The target was the small subunit of exodeoxyribonuclease 7 from Actinomycetes: MTNAGTDDANADVREFGYERARDELVNVVKMLEQGGLDLDDSLQLWERGEALAQRCEEHLAGARERVEQALSLTDDEDEDDEYEDEDED

The starting point was this 75-residue minibinder: SPEFEKAVDNLADEFIELLRKLGKGNPDAVDELEKELEERIEEIIEEPEDEIEGIIAAFKVMRSILRDLKRALKQ

Co-folded model of the target and the binder:
């Protein structure tokens, strides 16, 4: 048995906003802490909790970065646009 | 909050059982990683600024421990 395809079960987490990821993380923790799950269910829940926790951290880090950019003043407004609209051709 | 501390302790206990099942090929590594897990979980419980941040930190520790276990099993 390999771990191929396991990431597909949690691909929806990439679309979650912070509150949804947080709420689902709390639910996963409640299910795991109760115990009594078989191995396969425990593995699936643990992997989902890890994905949710990472998603929450991404949102928190992004928010922190946005605050720092807002405080860094106008020079950050004029950075090059390397990550978006250059593919219009 | 005592409910948060109990939840994190229970989560760590369940993770240790998972770690033992996954690490049967290298029980010495499992023993060391369990000890590190318990130390890192204790630190999270002792600094409870934000319960969600504590839960996130717990999963980050667990992910790091699983990566170390995978390396120990491959080597």
């Amino acid at each position: 048995m390999t771990n191929a395809g396991t990431d597909d079960a949690n691909a929806d987490v990439r679309e979650f906003g912070y509150e949804r990821a947080r709420d689902e993380l709390v639910n996963v923790v409640k299910m795991l802490e109760q115990g009594g799950l078989d191995l396969d269910d425990s593995l699936q829940l643990w992997e989902r909790g890890e994905a949710l926790a990472q998603r929450c951290e991404e949102h928190l880090a992004g928010a922190r970065e946005r605050v720092e950019q807002a405080l860094s003043l106008t020079d950050d407004e004029d950075e090059d646009d390397e990550y978006e609209d250059e593919d219009e051709d | 909050s005592p409910e948060f501390e109990k939840a994190v302790d229970n989560l760590a206990d369940e993770f240790i059982e998972l770690l033992r099942k996954l690490g049967k090929g290298n029980p010495d590594a499992v023993d060391e990683l369990e000890k590190e897990l318990e130390e890192r979980i204790e630190e999270i419980i002792e600094e409870p600024e934000d319960e969600i941040e504590g839960i996130i930190a717990a999963f980050k520790v667990m992910r790091s421990i699983l990566r170390d276990l995978k390396r120990a099993l491959k080597q």

The site was a largely helical surface, with a hydrophobic patch around the target's Trp46 and glutamates along its edges. From the binder's first helix, Phe15 and Leu18 touched Trp46, and Asn10 hydrogen-bonded to the target's Glu33. The third helix placed Phe59 against the patch, while its Lys60 and Arg63 formed salt bridges with the target's Glu57 and Glu50.

Everything we will look at, structures and binding changes alike, was computed rather than measured. Each variant was built on the best binder so far, the working design, and its replacements were kept only if the prediction improved.

## Variant 1

N10D+E53N+I56L was predicted to be a far worse binder than the starting design. No reliable pose emerged, so we can reason only from the old contacts. The binder's Asp10 would have brought a negative charge to the target's Glu33, and Leu56 might have fitted differently against the target's Ala53 and Cys56.

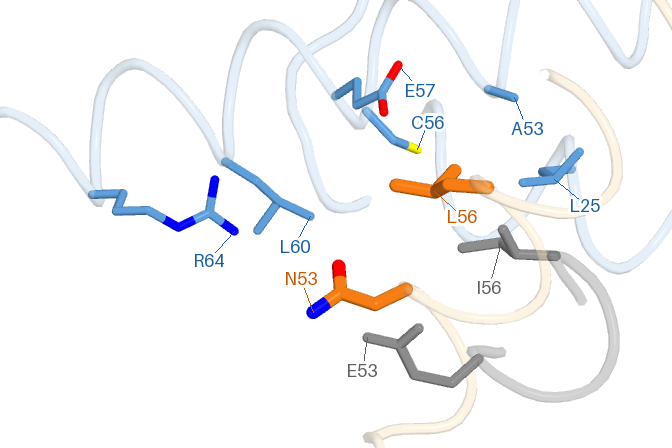
Binder replacements I56L and E53N near the target's Ala53, Cys56 and Leu60, with old side chains gray, new ones orange and target residues blue. Dashes in these pictures mark polar contacts in a single prediction; the discussion ignores those that don't recur across predictions.

## Variant 2

Following I52E+F59M+K60L, the target was expected to be bound much less well. The binder's Glu52 gained a salt bridge to the target's Arg22 and a hydrogen bond to its Tyr18. But Met59 covered less than phenylalanine had, Leu60 gave up a salt bridge, and the binder's Asn10 and Leu18 lost contacts. The new polar bonds apparently could not compensate.

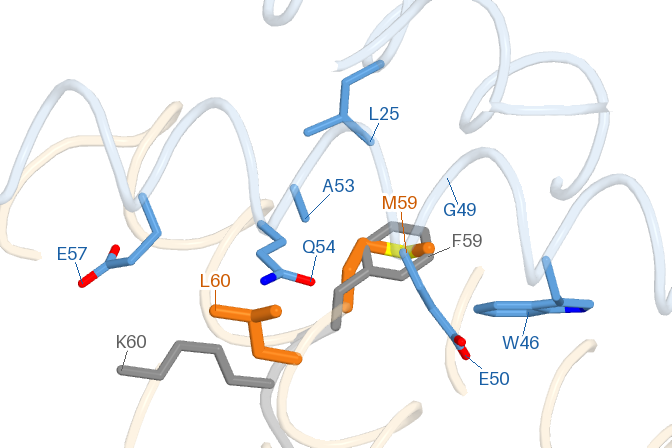
F59M and K60L beside the target's Trp46, Ala53 and Glu57.

## Variant 3

E5K+L18F came out about equivalent in predicted binding. The binder's position 5 had no steady contact with either side chain. Phe18 kept the target's Leu43 and Trp46 and also reached Leu39, so there seemed to be room for a ring.

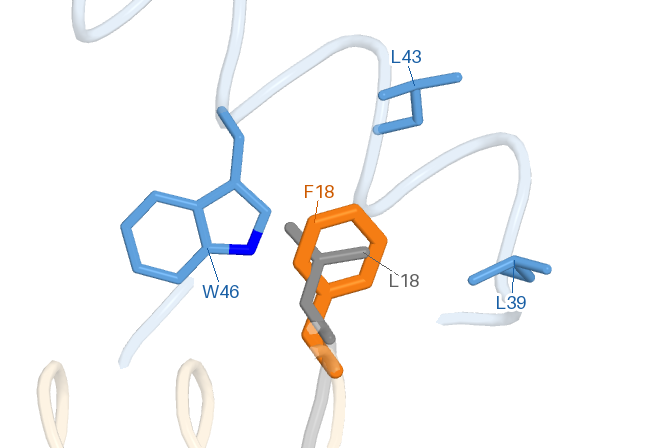
L18F with the target's Leu39, Leu43 and Trp46.

## Variant 4

With E14K+I56N, predicted binding went down sharply, and the complex could not be modelled with confidence. One replacement reversed a charge beside the target's Gly35, and the other put a polar amide against its Ala53 and Cys56. Either could have been responsible.

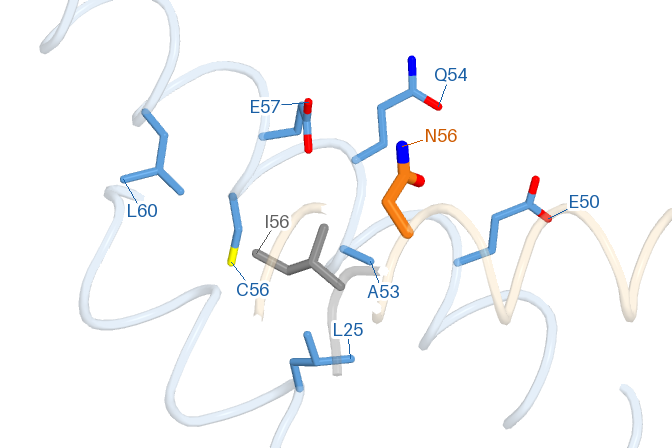
I56N near the target's Ala53, Cys56 and Glu57.

## Variant 5

F59M+R63Y greatly diminished predicted binding. The binder's Met59 no longer reached the target's Val29, Glu50 or Ala53. Tyr63 lay against the target's Glu47 and Glu50 but could not replace arginine's salt bridge, and the hydrogen bond from the binder's Asn10 disappeared too.

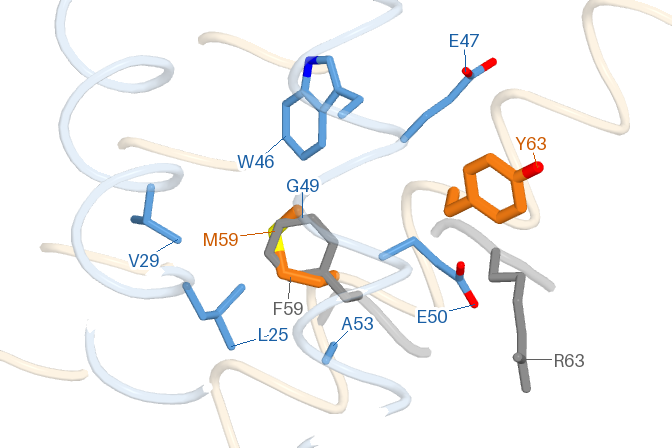
F59M and R63Y with the target's Trp46, Glu47 and Glu50.

## Variant 6

For A7T+F59M, the computed verdict was improvement, and this became the working design. The binder's Ala7 had only grazed the target, whereas Thr7 rested against its Glu33. Met59 gave up the target's Leu25 and Val29 but held Trp46, Gly49, Glu50 and Ala53. Notice that F59M had appeared in both earlier setbacks involving this position, so its companions evidently mattered.

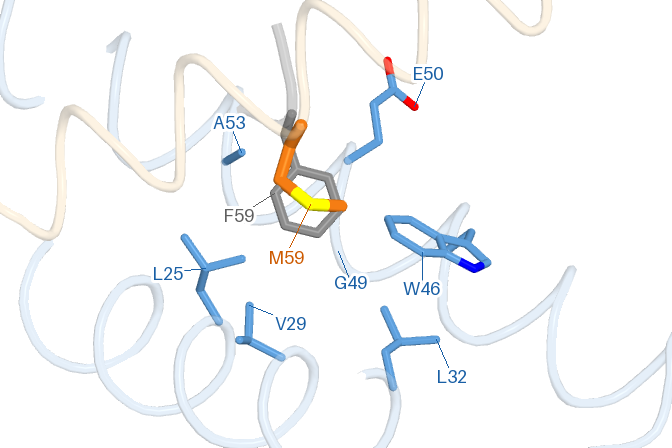
F59M among the target's Leu25, Trp46, Gly49 and Ala53.

## Variant 7

N10R+I52E was modelled as a far worse binder than the working design, with no dependable pose. On paper, the binder's Arg10 could pair with the target's Glu33, and its Glu52 with the target's Arg22. Complementary charges were seemingly no substitute for the original hydrogen bond and packing.

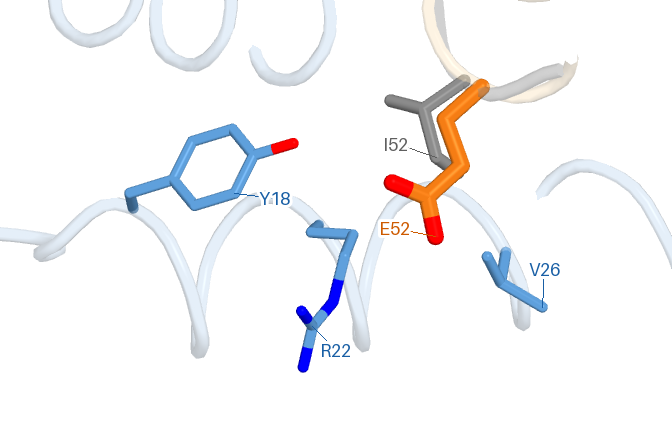
I52E overlaid on the earlier design, near the target's Tyr18, Arg22 and Val26.

## Variant 8

Following L18M+I55L, the target was expected to be bound about as well as before. The binder's Met18 added the target's Ser42 to its neighbors, Leu55 shifted from the target's Leu25 to Val29, and Met59 picked up Leu25. These similar, nonpolar side chains appeared simply to redistribute the packing.

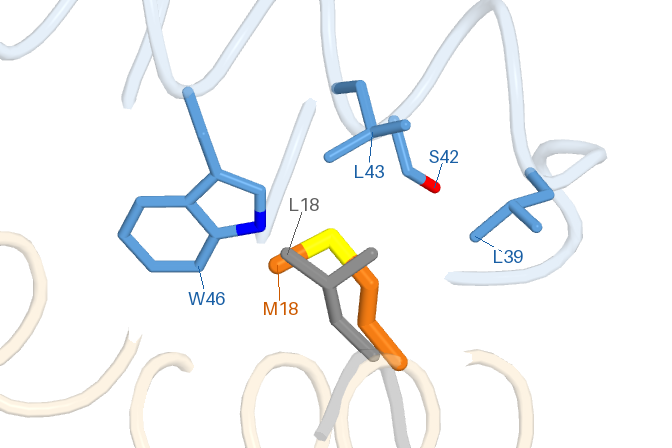
L18M beside the target's Ser42, Leu43 and Trp46.

## Variant 9

E14D+M59L came out far worse in predicted binding. The binder's shorter Asp14 left the target's Glu33 and Gly35 for Leu32 and a hydrogen bond to Trp46, while Asn10 lost its own hydrogen bond. Branched Leu59 gained the target's Leu25 but lost Gly49 and Glu50. Both replacements looked conservative, yet both rearranged contacts.

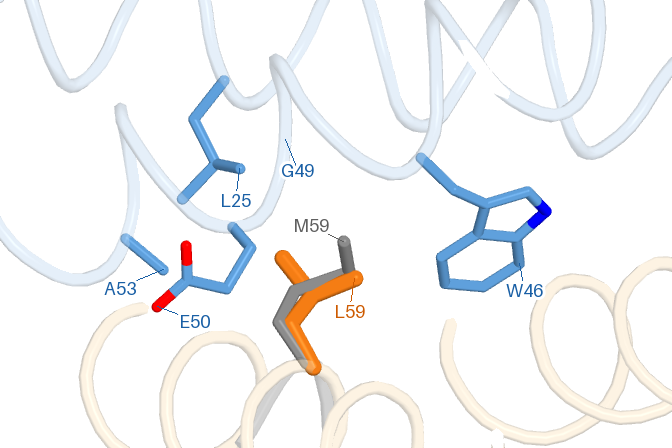
M59L with the target's Leu25, Trp46 and Ala53.

## Variant 10

With L11Y+L22A, predicted binding fell steeply, and no convincing pose remained. The binder's Leu11 had nestled among the target's Val29, Leu32 and Trp46, where tyrosine may have been too bulky. Ala22 was probably too short to cover the target's Leu39 and Leu43 as leucine had.

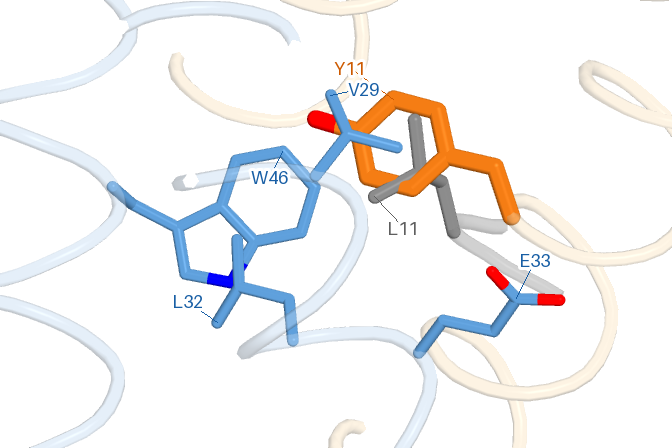
L11Y among the target's Val29, Leu32 and Trp46.

## Variant 11

T7I+E14D+I52M greatly diminished predicted binding and left the pose uncertain. The first two replacements altered the binder's contacts around the target's Glu33, and the third changed the side chain against its Arg22. Blame could not be assigned, though E14D had now accompanied another large drop.

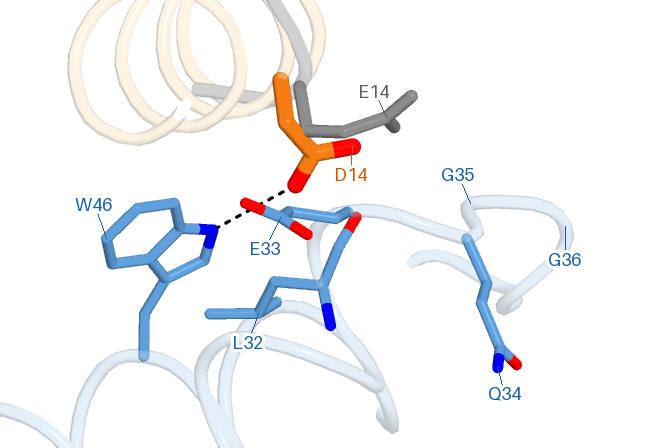
E14D near the target's Glu33, Gly35 and Trp46.

## Variant 12

For E14L+F15W, the computed verdict was severe impairment. The binder's Leu14 touched the target's Leu32 instead of Glu33 and Gly35. Trp15 still met the target's Trp46 but found no new partner, and the binder's Leu18 slipped off the target's Leu43. Extra hydrophobic surface did not appear to help here.

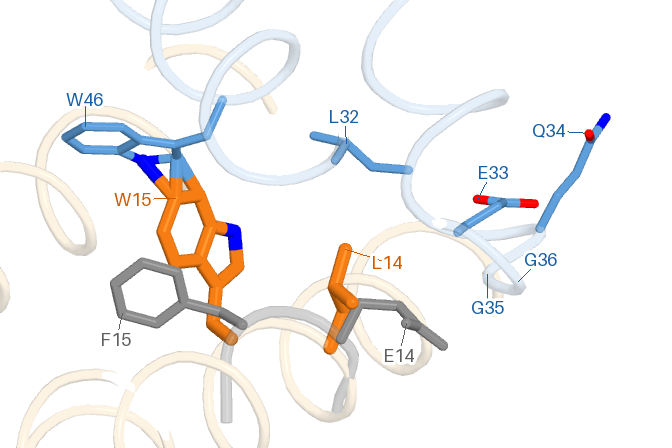
E14L and F15W with the target's Leu32, Gly35 and Trp46.

## Variant 13

L18I+R63P was predicted to be about as good a binder as the working design. The binder's Ile18 exchanged the target's Leu43 and Trp46 for Leu39, while Pro63 touched Trp46 and Glu50. Proline usually strains a helix, so this was surprising. Arg63, though, had no salt bridge to lose in the working design.

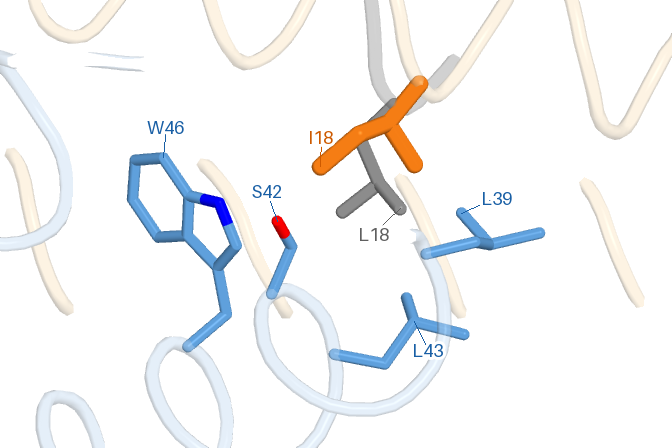
L18I near the target's Leu39, Leu43 and Trp46.

## Variant 14

Following L18F+D50S+K60L, the target was expected to be bound better, and all three were carried forward. The binder's Phe18 spanned the target's Leu39, Ser42, Leu43 and Trp46. Leu60 traded a salt bridge for packing along the target's Ala53, Gln54 and Glu57, while Ser50, in a binder loop, made no steady contact. Elsewhere, the binder's Lys70 paired with the target's Glu47, and Ile55 left the target's Leu25. L18F had earlier been part of a neutral variant, so we cannot credit it alone.

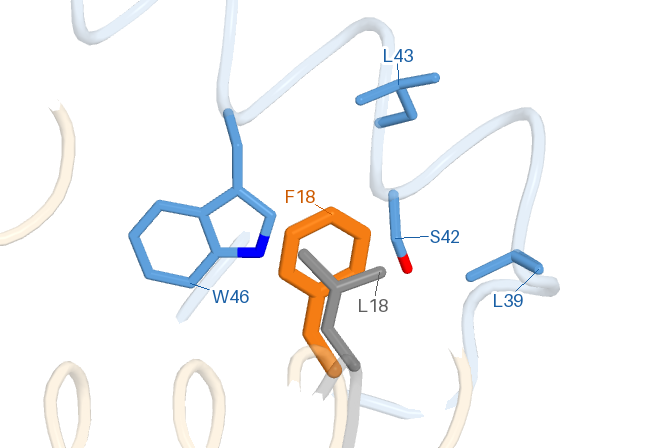
L18F against the target's Leu39, Ser42, Leu43 and Trp46.

## Variant 15

K21W+I56H+R63H came out far worse in predicted binding, without a trustworthy pose. The binder's Lys21 had scarcely met the target, but the histidines displaced side chains resting on the target's Ala53, Cys56 and Glu50. Every variant that removed the binder's Ile56 had now fared badly, hinting at a requirement for its shape.

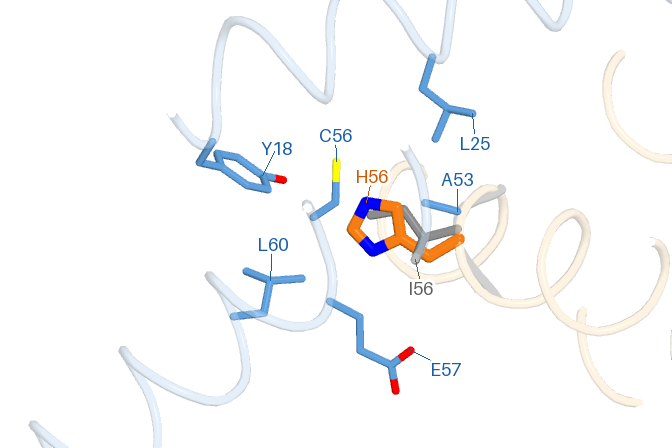
I56H near the target's Ala53, Cys56 and Leu60.

## Variant 16

With F15E+L60K, predicted binding dropped heavily, and the pose was again unresolved. Lysine at the binder's position 60 had been compatible with earlier working designs. Suspicion therefore fell on Glu15, which put a charge where an aromatic ring had met the target's Trp46.

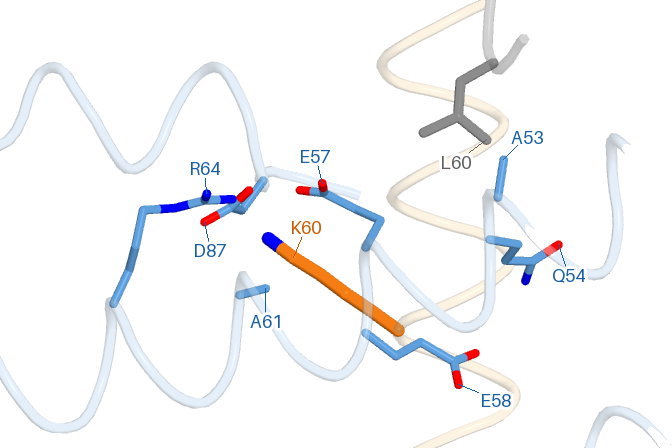
L60K overlaid on the earlier design, beside the target's Ala53, Gln54 and Glu57.

## Variant 17

M62T+R63Y greatly diminished predicted binding, and the binder adopted a different pose. Its Met62 had lain on the target's Trp46, whereas Thr62 hydrogen-bonded to the target's Tyr18 and touched Cys56 and Leu60. Tyr63 had no lasting partner. Losing methionine's long nonpolar side chain may have helped to dislodge the helix.

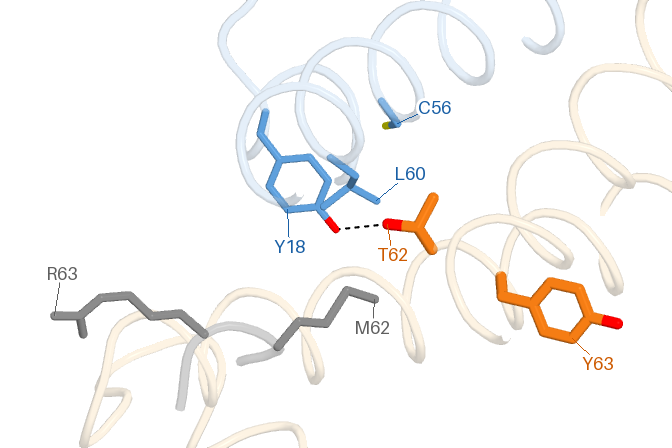
M62T and R63Y, with the two binders superposed, near the target's Tyr18, Cys56 and Leu60.

## Variant 18

For N26Y+R63G, the computed verdict was improvement, and both replacements were kept. The binder's loop position 26 made no steady contact before or after, and Gly63 only brushed the target's Glu50. The gains lay elsewhere: the binder's Arg67 formed a salt bridge with Glu50, while Leu66 and Met59 reached the target's Leu43 and Leu25, respectively. Removing a long side chain perhaps let the helix settle, although N26Y may have contributed.

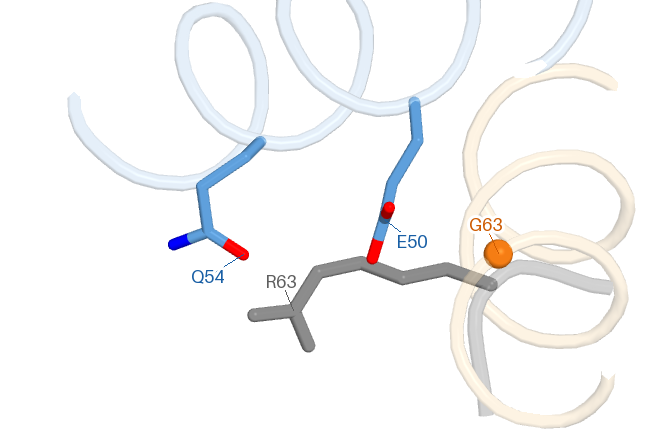
R63G opposite the target's Glu50 and Gln54.

## What the predictions favored

The best design carried A7T+L18F+N26Y+D50S+F59M+K60L+R63G. Its modelled interface was confident, and it was predicted to bind far better than the start.

Its sequence was: SPEFEKTVDNLADEFIEFLRKLGKGYPDAVDELEKELEERIEEIIEEPESEIEGIIAAMLVMGSILRDLKRALKQ

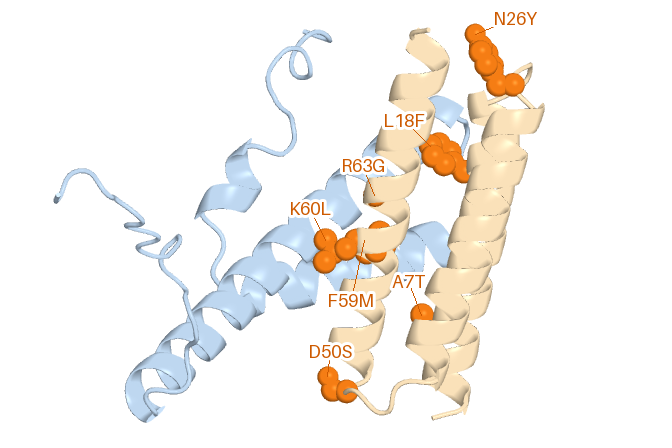
The final complex, with the target pale blue, the binder pale orange and side chains that differ from the start as orange spheres.

So what did this target want? Replacements always came in groups, which makes each lesson an inference. Above all, the predictions favored nonpolar cover for the target's Trp46 and its surroundings, supplied by the binder's Leu11, Phe15, Phe18, Leu22, Met59, Met62 and Leu66. Position 18 accepted several hydrophobic shapes. Farther along, the binder's Ile52 lay on the target's Arg22, and Ile56 and Leu60 flanked its Ala53.

At the edges, the predictions favored the binder's Thr7, Asn10 and Glu14 around the target's Glu33, with Arg67 and Lys70 meeting the target's Glu50 and Glu47. The binder's position 63 needed no charge, and appeared to suit a compact residue better than an aromatic one.

The changes to avoid, on this evidence, were polar side chains in the hydrophobic patch, larger residues at the binder's positions 11 and 15, trimming its Leu22, and replacing its Asn10, Glu14, Ile52 or Ile56. Even conservative swaps and promising charge pairs appeared in variants with much weaker predicted binding.